Antibody mutations against a staphylococcal YpoC-like protein

A methionine sits in a loop of the target, a YpoC-like domain-containing protein from Staphylococcus, offering a greasy side chain among helices rich in charged residues. The binder is an antibody Fv with a heavy chain (HC) and a light chain (LC).

Target sequence: MPYVQKRKLKSKEAHALLDQYWSAIEQFFKQCNHIEEKALSNLSEDTLDTLPVVPMNFKERYDYILQRKYHFMGFKQMQTMKNELIKMNAAYLIRTKHQQKRS

Starting design: VH: QVQLQQSGPRLVRPSQTLSLTCAISGDSVSSTSVAWSWIRQSPSRGLEWLGRTAYMDTWWNYYAVSVKSRITVNPDTSRNQFTLQLNSVTPEDTALYYCAREAAYGGYYTEIDYWGQGTLVTVSS VL: QSALTQPASVSGSPGQSITISCTGTSSNVRILEYVSWYQQHPDKAPKVLLYDVSKRASGVSSRFSGSKSGNTASLTISGLQAEDQADYHCSSNLRSSRWVFGGGTKLTVL

Structure prediction before any mutation:
């Protein structure tokens, strides 16, 4: 609930859960795009432009999240980005499966 | 029905700032499924996308590499409009300027579905 | 130098089918994944015709169709009419980051 997320993000246990949550999102991004880059902040705009599953404004939103990792607005942006990744990856997989069937 | 109405000066001197305004009717500048952008057109460069502002939990701006050191696109929620500021203009910035809406589906911008009427801006001494 | 290359002009007679090409550079293999097409009559703003390679925008005639093969996207106009005389622009949104446009193609209806 928003109250818990907003008021109780101080504890070491809450921070550890947020770290795990964000790490899982980062791992999902890497899996969607088949990349091994350990630090996503190192990806250039040119590299991002070649990847199939990249959320809008990725670099700015990534930096925003890192600066606010334990704040409600940072957590909200994590959730928004996770949901976008799920939708974008699903659409991408459907598109490539249909192209493979036709060829 | 979405309509985009542009305003601003048509003559700007070199080194000054080009400023244009785009008023929106039939939609909100803070609508979450779209972005608001500026595009220019010249005989030598054709259509050239300059940048956007978009609202997703907070405001996000993204600019073309060629202009990102000089450009700002700002929303104005109270007037339901957005603006272009392009600093340090040269005659190469002479162009027909359009404001536009980018529609988003499936997590990406798929098309530019509404365009303003265009404003021809001349940069000359 | 646009990352998308179009012929400068094409022409056709009323009733014919014509095709306008849009070829991407090899430096970005994904540049044609999300192609859109715009029609622009003289002294008018562009109007979207197609998005996602082949999907027609609302109100656009089925005479306009799109396809992609290899590194070339194509706009085909069937049953050519006088009012189709216009400039046609292809565009790509590079993974929801920036739009790039082709140089434009002037279609003349003879």
């Amino acid at each position: 609930m928003p109250y818990v997320q907003k008021r109780k993000l101080k504890s070491k246990e809450a921070h550890a859960l947020l770290d795990q949550y964000w790490s899982a999102i980062e791992q999902f991004f890497k899996q969607c795009n088949h990349i091994e880059e350990k630090a996503l902040s190192n990806l250039s705009e040119d590299t991002l432009d070649t990847l199939p599953v990249v959320p809008m404004n990725f670099k700015e939103r990534y930096d925003y999240i890192l600066q606010r990792k334990y704040h409600f607005m940072g957590f909200k942006q994590m959730q928004t980005m996770k949901n976008e990744l799920i939708k974008m990856n699903a659409a991408y997989l459907i598109r490539t499966k249909h192209q493979q069937k036709r060829s | 029905q979405v309509q985009l109405q542009q305003s601003g000066p048509r003559l700007v001197r070199p080194s000054q700032t080009l400023s244009l305004t785009c008023a929106i009717s039939g939609d909100s500048v803070s609508s979450t499924s779209v972005a608001w952008s500026w595009i220019r057109q010249s005989p030598s460069r054709g259509l050239e996308w300059l940048g956007r502002t978009a609202y997703m939990d907070t405001w996000w701006n993204y600019y073309a590499v060629s202009v990102k050191s000089r450009i700002t696109v700002n929303p104005d929620t109270s007037r339901n409009q957005f603006t272009l500021q392009l600093n340090s203009v040269t005659p190469e910035d002479t162009a027909l300027y359009y404001c536009a809406r980018e529609a988003a589906y499936g997590g990406y911008y798929t098309e530019i579905d509404y365009w303003g009427q265009g404003t021809l801006v001349t940069v000359s001494s | 130098q646009s990352a998308l290359t179009q012929p400068a002009s094409v022409s056709g007679s009323p009733g014919q089918s014509i095709t306008i090409s849009c070829t991407g550079t090899s430096s970005n293999v994904r540049i044609l994944e999300y192609v859109s097409w715009y029609q622009q009559h003289p002294d008018k703003a562009p109007k979207v015709l197609l998005y996602d390679v082949s999907k027609r925008a609302s109100g656009v005639s089925s005479r306009f169709s799109g396809s992609k093969s290899g590194n070339t996207a194509s706009l085909t106009i069937s049953g050519l009419q006088a009012e189709d005389q216009a400039d046609y622009h292809c565009s790509s949104n590079l993974r929801s980051s920036r739009w790039v446009f082709g140089g434009g193609t002037k279609l003349t209806v003879l």

Every structure and change in binding here is computed, not measured. Numbering runs sequentially along each chain, and binder residues carry HC or LC.

1. Q: HC glycine 107 to serine joins LC aspartate 52 to phenylalanine, leucine 94 to asparagine and serine 96 to arginine. The original residues only graze the target. Does predicted binding drop? A: Yes, sharply. No reliable pose emerges, and the four mutations cannot be judged separately.

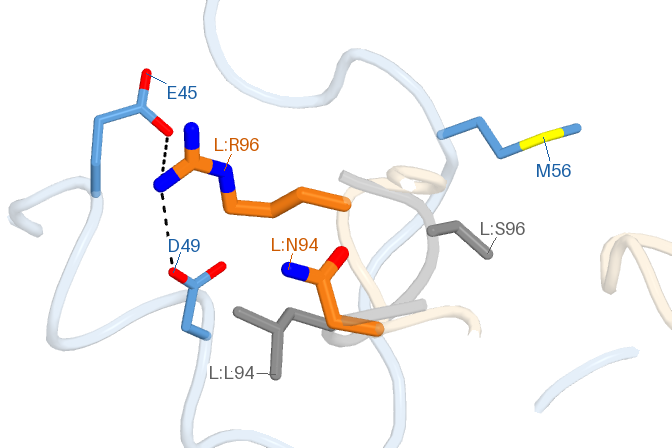
LC serine 96 to arginine and leucine 94 to asparagine, with old side chains gray, new ones orange, and target Glu45, Asp49 and Met56 blue. Each close-up shows one of several predicted models, with close polar atoms joined by dashes; only those that persist from model to model count as bonds in the text.

2. Q: In CDR-L3, LC Leu94 brushes target Asp49, while LC Arg95 rests against Asp49 and Pro52 and hydrogen-bonds to the target backbone at Leu51 and Pro52. Do LC leucine 94 to tyrosine and arginine 95 to asparagine make the binder stick better? A: No, predicted binding worsens. The mutant has no dependable pose, possibly because asparagine cannot reach that backbone.

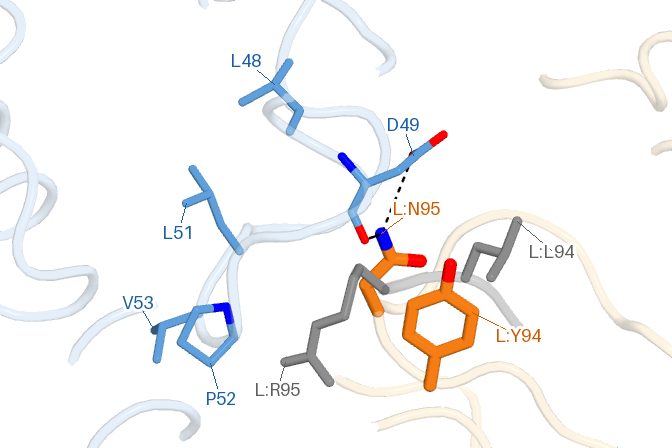
LC arginine 95 to asparagine and leucine 94 to tyrosine, with target Asp49, Leu51 and Pro52.

3. Q: Is LC arginine 95 to tryptophan alone, replacing that same backbone-binding side chain, likely to hurt the interaction? A: Yes, it is predicted to hurt badly. The binder's placement becomes uncertain. A rigid ring probably cannot reproduce arginine's reach and multiple hydrogen-bond donors.

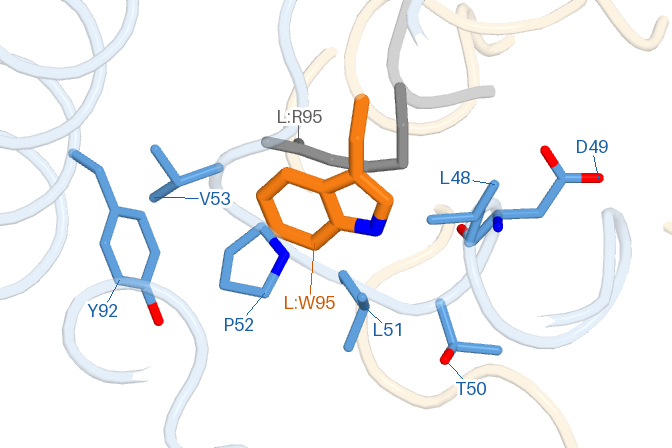
LC arginine 95 to tryptophan, with target Asp49, Leu51, Pro52 and Tyr92.

4. Q: HC Gly106 in CDR-H3 hardly reaches target Met88. Should I expect HC glycine 106 to leucine to boost binding? A: Yes, a large boost is predicted. Leucine lies against target Ala91, plausibly covering helix surface that glycine leaves open, and CDR-H2 gains contacts with target Met56, Asn57 and Glu84. This becomes the best design so far.

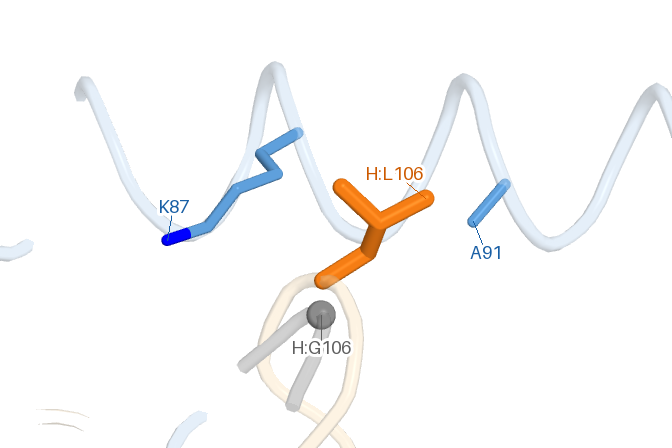
HC glycine 106 to leucine, with target Lys87 and Ala91.

5. Q: Neighboring HC Gly107 skims target Met88. With HC glycine 107 to glutamate, would this become a poorer binder? A: Yes, a far poorer one in the prediction. Glutamate contacts target Met88 and forms a salt bridge with Lys87, while HC Met56 loses target Glu84. These contacts hardly explain the decline; perhaps the loop needs glycine's flexibility.

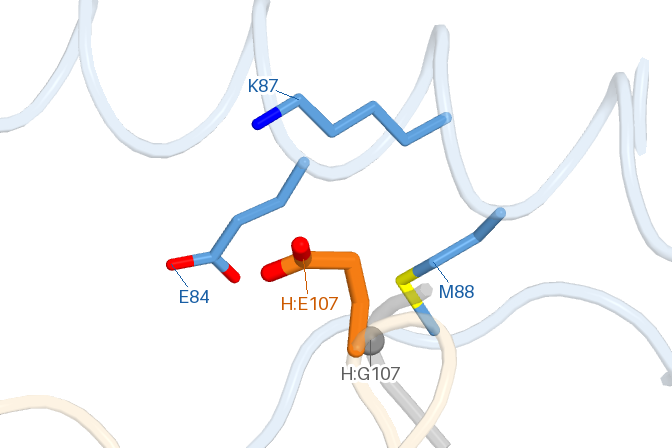
HC glycine 107 to glutamate, with target Glu84, Lys87 and Met88.

6. Q: LC Ser97 in CDR-L3 hydrogen-bonds to target Asp49. Does LC serine 97 to lysine impair binding? A: No, predicted binding is about the same. Lysine forms salt bridges with target Glu45 and Asp49, which may only repay the cost of shedding water and restraining a long side chain. Serine stays.

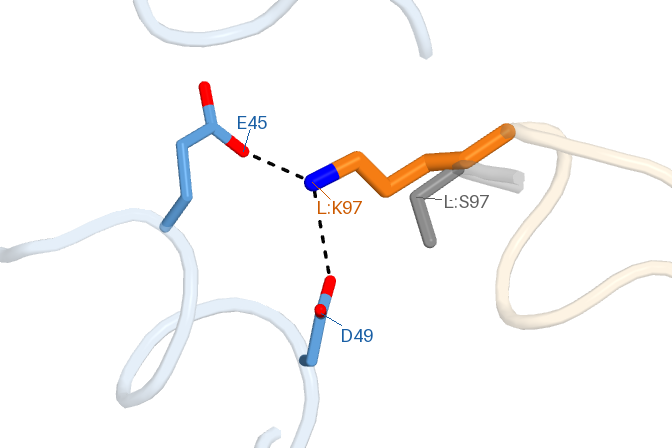
LC serine 97 to lysine, with target Glu45 and Asp49.

7. Q: HC Met56 in CDR-H2 lies against target Met56, Thr80 and Glu84, and LC Leu94 grazes target Asp49. Judge HC methionine 56 to arginine with LC leucine 94 to aspartate: does binding drop? A: No, predicted binding climbs. Arginine keeps target Met56, makes a backbone hydrogen bond to Gln77 and pairs with Glu84; the aspartate finds no steady partner. The salt bridge may help, though neither mutation is isolated. Both are carried forward.

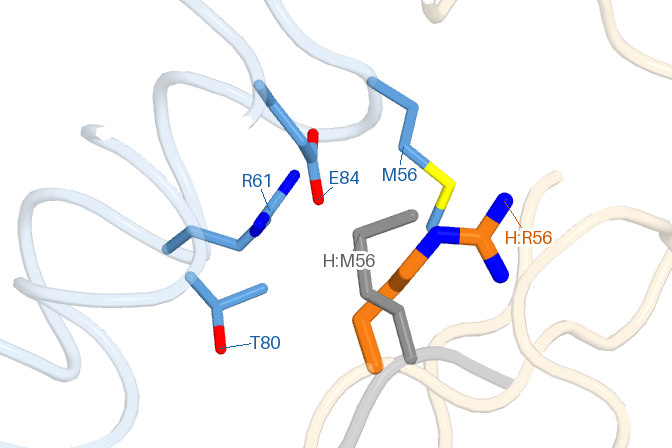
HC methionine 56 to arginine, with target Met56, Arg61, Thr80 and Glu84.

8. Q: HC Trp60 in CDR-H2 spans target Met56, Asn57, Glu60, Arg61 and Tyr64. HC Tyr108 in CDR-H3 contacts target Met88 and Ala91 and hydrogen-bonds to the target backbone. Do HC tryptophan 60 to phenylalanine and tyrosine 108 to arginine improve the grip? A: No, predicted binding is much worse. Phenylalanine trades target Met56 and Asn57 for Gln77, arginine only brushes Met56, and HC Arg56 loses its salt bridge. Reduced packing in both loops may contribute.

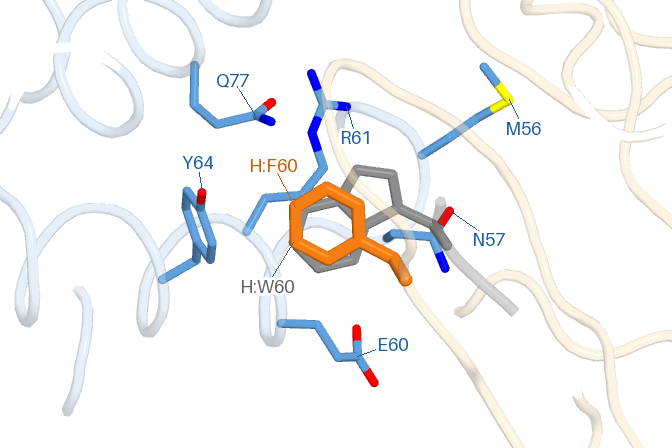
HC tryptophan 60 to phenylalanine, with target Glu60, Arg61, Tyr64 and Gln77.

9. Q: HC arginine 56 to asparagine and tryptophan 60 to aspartate replace residues touching target Met56. LC aspartate 52 to glutamine and arginine 95 to tyrosine replace partners of target Arg95 and Asp49, respectively. Is the combination likely to hurt? A: Yes, severely, by prediction. No trustworthy pose remains, perhaps because several anchors change together.

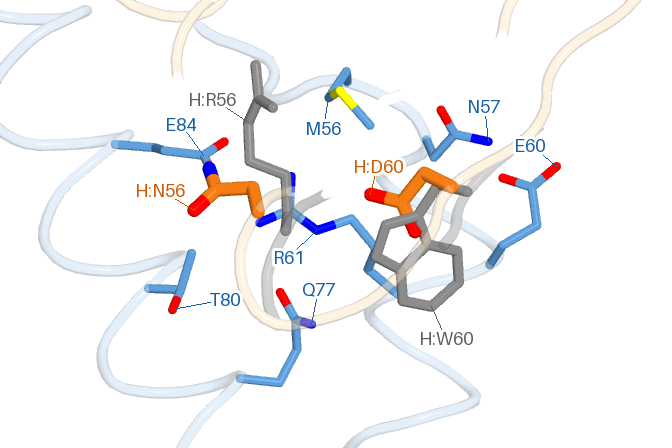
HC tryptophan 60 to aspartate and arginine 56 to asparagine, laid onto the earlier design's pose, with target Met56, Glu60 and Glu84.

10. Q: HC tyrosine 108 to aspartate accompanies LC arginine 30 to serine, aspartate 52 to glycine and serine 96 to glycine. The first two originals hydrogen-bond to the target backbone, the third pairs with target Arg95, and the fourth skims Asp49. Should I expect a boost? A: No, expect a decline. HC Asp108 pairs with target Arg95, but LC positions 30 and 52 lose steady contact, so the losses probably outweigh the new bridge.

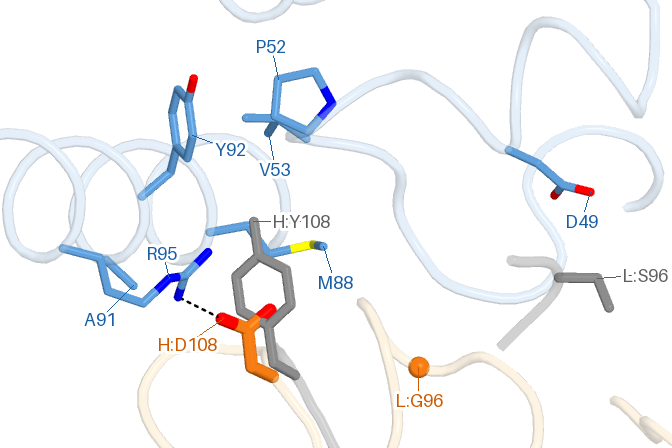
HC tyrosine 108 to aspartate and LC serine 96 to glycine, with target Asp49, Met88 and Arg95.

11. Q: Suppose HC arginine 56 to methionine and tryptophan 60 to phenylalanine replace the partner of target Glu84 and the ring against target Arg61. Would the binder be poorer? A: Yes, it is predicted to be. Methionine contacts target Met56, Asn57 and Arg61 but cannot form the salt bridge, and phenylalanine misses target Met56 and Asn57. Either change could matter.

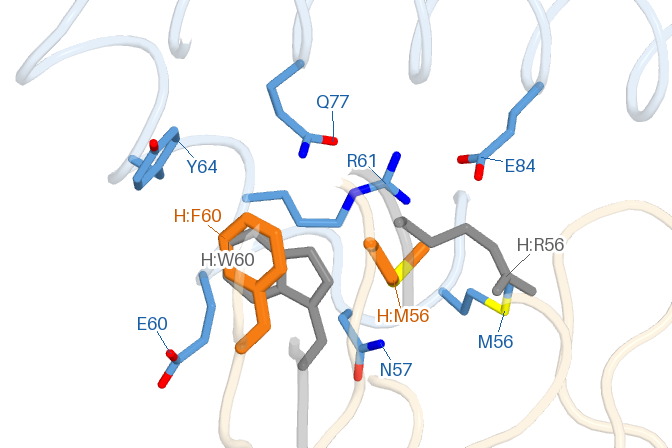
HC tryptophan 60 to phenylalanine and arginine 56 to methionine, with target Met56, Arg61 and Glu84.

12. Q: HC Asp57 touches target Lys76 and Thr80, LC Asp52 and Arg95 meet target Arg95 and Asp49, and LC Asn28 has no lasting contact. Does HC aspartate 57 to leucine, with LC asparagine 28 to leucine, aspartate 52 to threonine and arginine 95 to phenylalanine, impair binding? A: Yes, predicted binding is greatly impaired. The pose is unresolved, as in mutant 3, suggesting that an aromatic at LC position 95 could be enough.

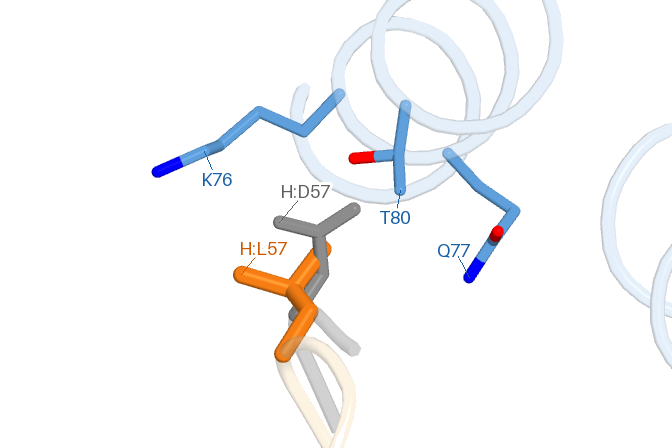
HC aspartate 57 to leucine, with target Lys76, Gln77 and Thr80.

13. Q: Judge HC tryptophan 60 to phenylalanine alone, at the ring that stretches from target Met56 to Tyr64: does binding drop? A: Yes, predicted binding drops. Phenylalanine keeps target Asn57, Glu60 and Arg61 and gains Gln77, but loses Met56 and Tyr64. The smaller ring probably fills this broad surface less well, consistent with mutants 8 and 11.

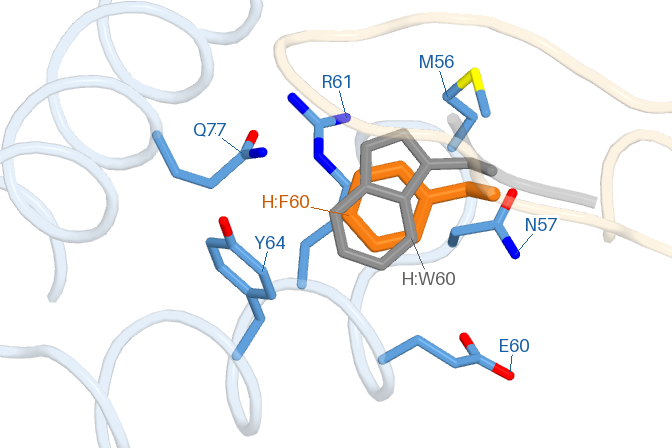
HC tryptophan 60 to phenylalanine, with target Met56, Asn57, Arg61 and Tyr64.

14. Q: HC Tyr108 contacts target Met88 and Ala91, HC Tyr109 contacts target Met56, and LC Asn93 and Asp94 lack steady partners. Do HC tyrosine 108 to arginine and tyrosine 109 to proline, with LC asparagine 93 to tyrosine and aspartate 94 to leucine, make the binder stick better? A: Yes, predicted binding improves, and all four are kept. Arginine lies against target Met88, proline against Met56 and leucine against Asp49, while tyrosine grazes Met56. HC Arg52 and the HC Gly107 backbone also engage target Met56. A closer fit there may outweigh arginine's nearness to the positive target Arg95 and the lost Glu84 bridge and Ala91 packing, but no single mutation earns the credit.

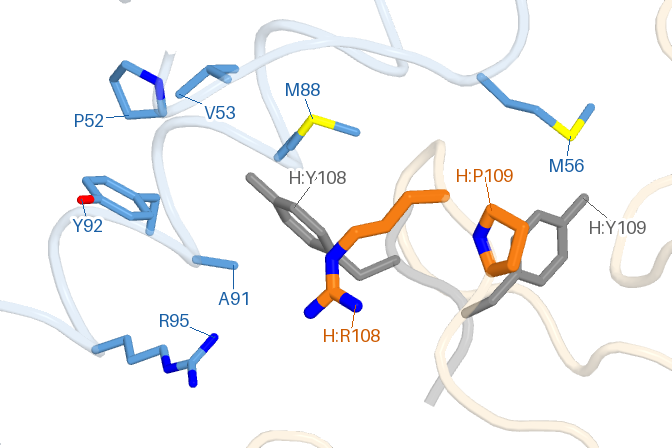
HC tyrosine 108 to arginine and tyrosine 109 to proline, with target Met56, Met88 and Arg95.

15. Q: LC Leu94 and Arg95 both touch target Asp49, and the arginine hydrogen-bonds to the target backbone at Leu51 and Pro52. Are LC leucine 94 to glutamine and arginine 95 to lysine likely to hurt? A: No, the predicted interaction stays about level. Both still meet target Asp49, and lysine keeps the Leu51 bond while losing Pro52. A long, positive donor apparently suffices. The best design so far is unchanged.

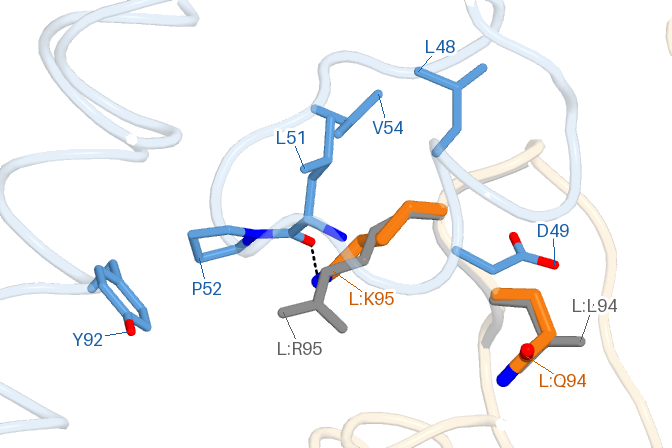
LC arginine 95 to lysine and leucine 94 to glutamine, with target Asp49, Leu51, Pro52 and Val54.

16. Q: HC Asp57 hydrogen-bonds to target Gln77 and Thr80. LC Arg30 in CDR-L1 lies along target Thr50 to Pro52 and hydrogen-bonds to Tyr92. Should I expect HC aspartate 57 to glutamate with LC arginine 30 to tryptophan to boost binding? A: No, a decline is predicted. Both keep their packing, and tryptophan also leans on target Tyr92, but those hydrogen bonds vanish. Their loss at either position may be responsible.

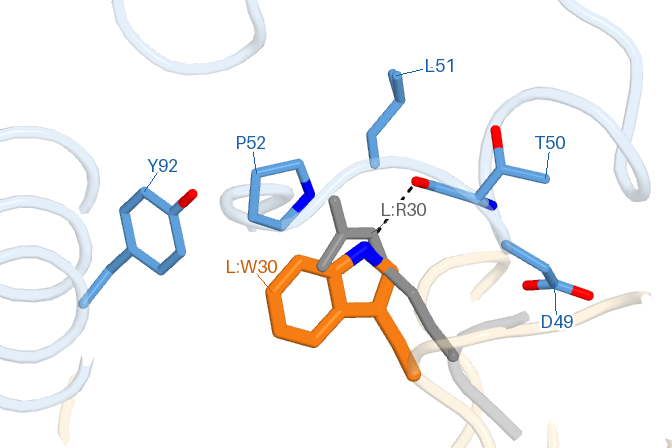
LC arginine 30 to tryptophan, with target Thr50, Leu51, Pro52 and Tyr92.

The best design overall is mutant 14, predicted to bind far better than the start. It carries HC methionine 56 to arginine, glycine 106 to leucine, tyrosine 108 to arginine and tyrosine 109 to proline, plus LC asparagine 93 to tyrosine.

Final design: VH: QVQLQQSGPRLVRPSQTLSLTCAISGDSVSSTSVAWSWIRQSPSRGLEWLGRTAYRDTWWNYYAVSVKSRITVNPDTSRNQFTLQLNSVTPEDTALYYCAREAAYLGRPTEIDYWGQGTLVTVSS VL: QSALTQPASVSGSPGQSITISCTGTSSNVRILEYVSWYQQHPDKAPKVLLYDVSKRASGVSSRFSGSKSGNTASLTISGLQAEDQADYHCSSYLRSSRWVFGGGTKLTVL

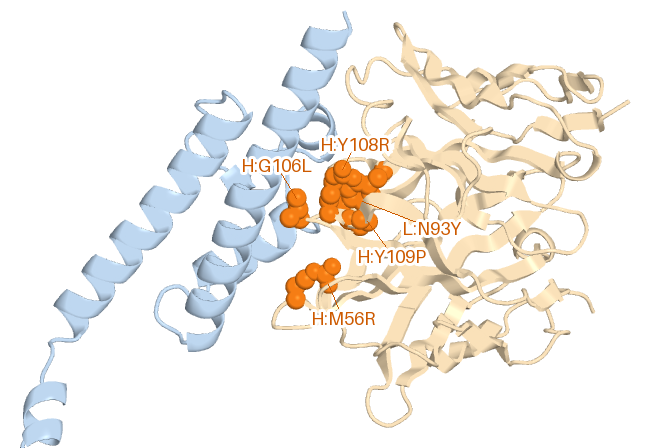
The whole final complex, target pale blue and binder pale orange, with side chains that differ from the start as orange spheres.

The predictions favor surrounding target Met56 with CDR-H2 and CDR-H3 while the light chain holds the target from Asp49 to Pro52. The clearest preferences are a broad tryptophan at HC 60, a hydrophobic leucine at HC 106, glycine at HC 107, and a long, positive side chain at LC 95. Arginine at HC 56 and LC 30, aspartate at HC 57, and arginine with proline at HC 108 and 109 have support only from combined mutations. The predictions argue against aromatics at LC 95, a smaller ring at HC 60, and assuming that a new salt bridge means tighter binding.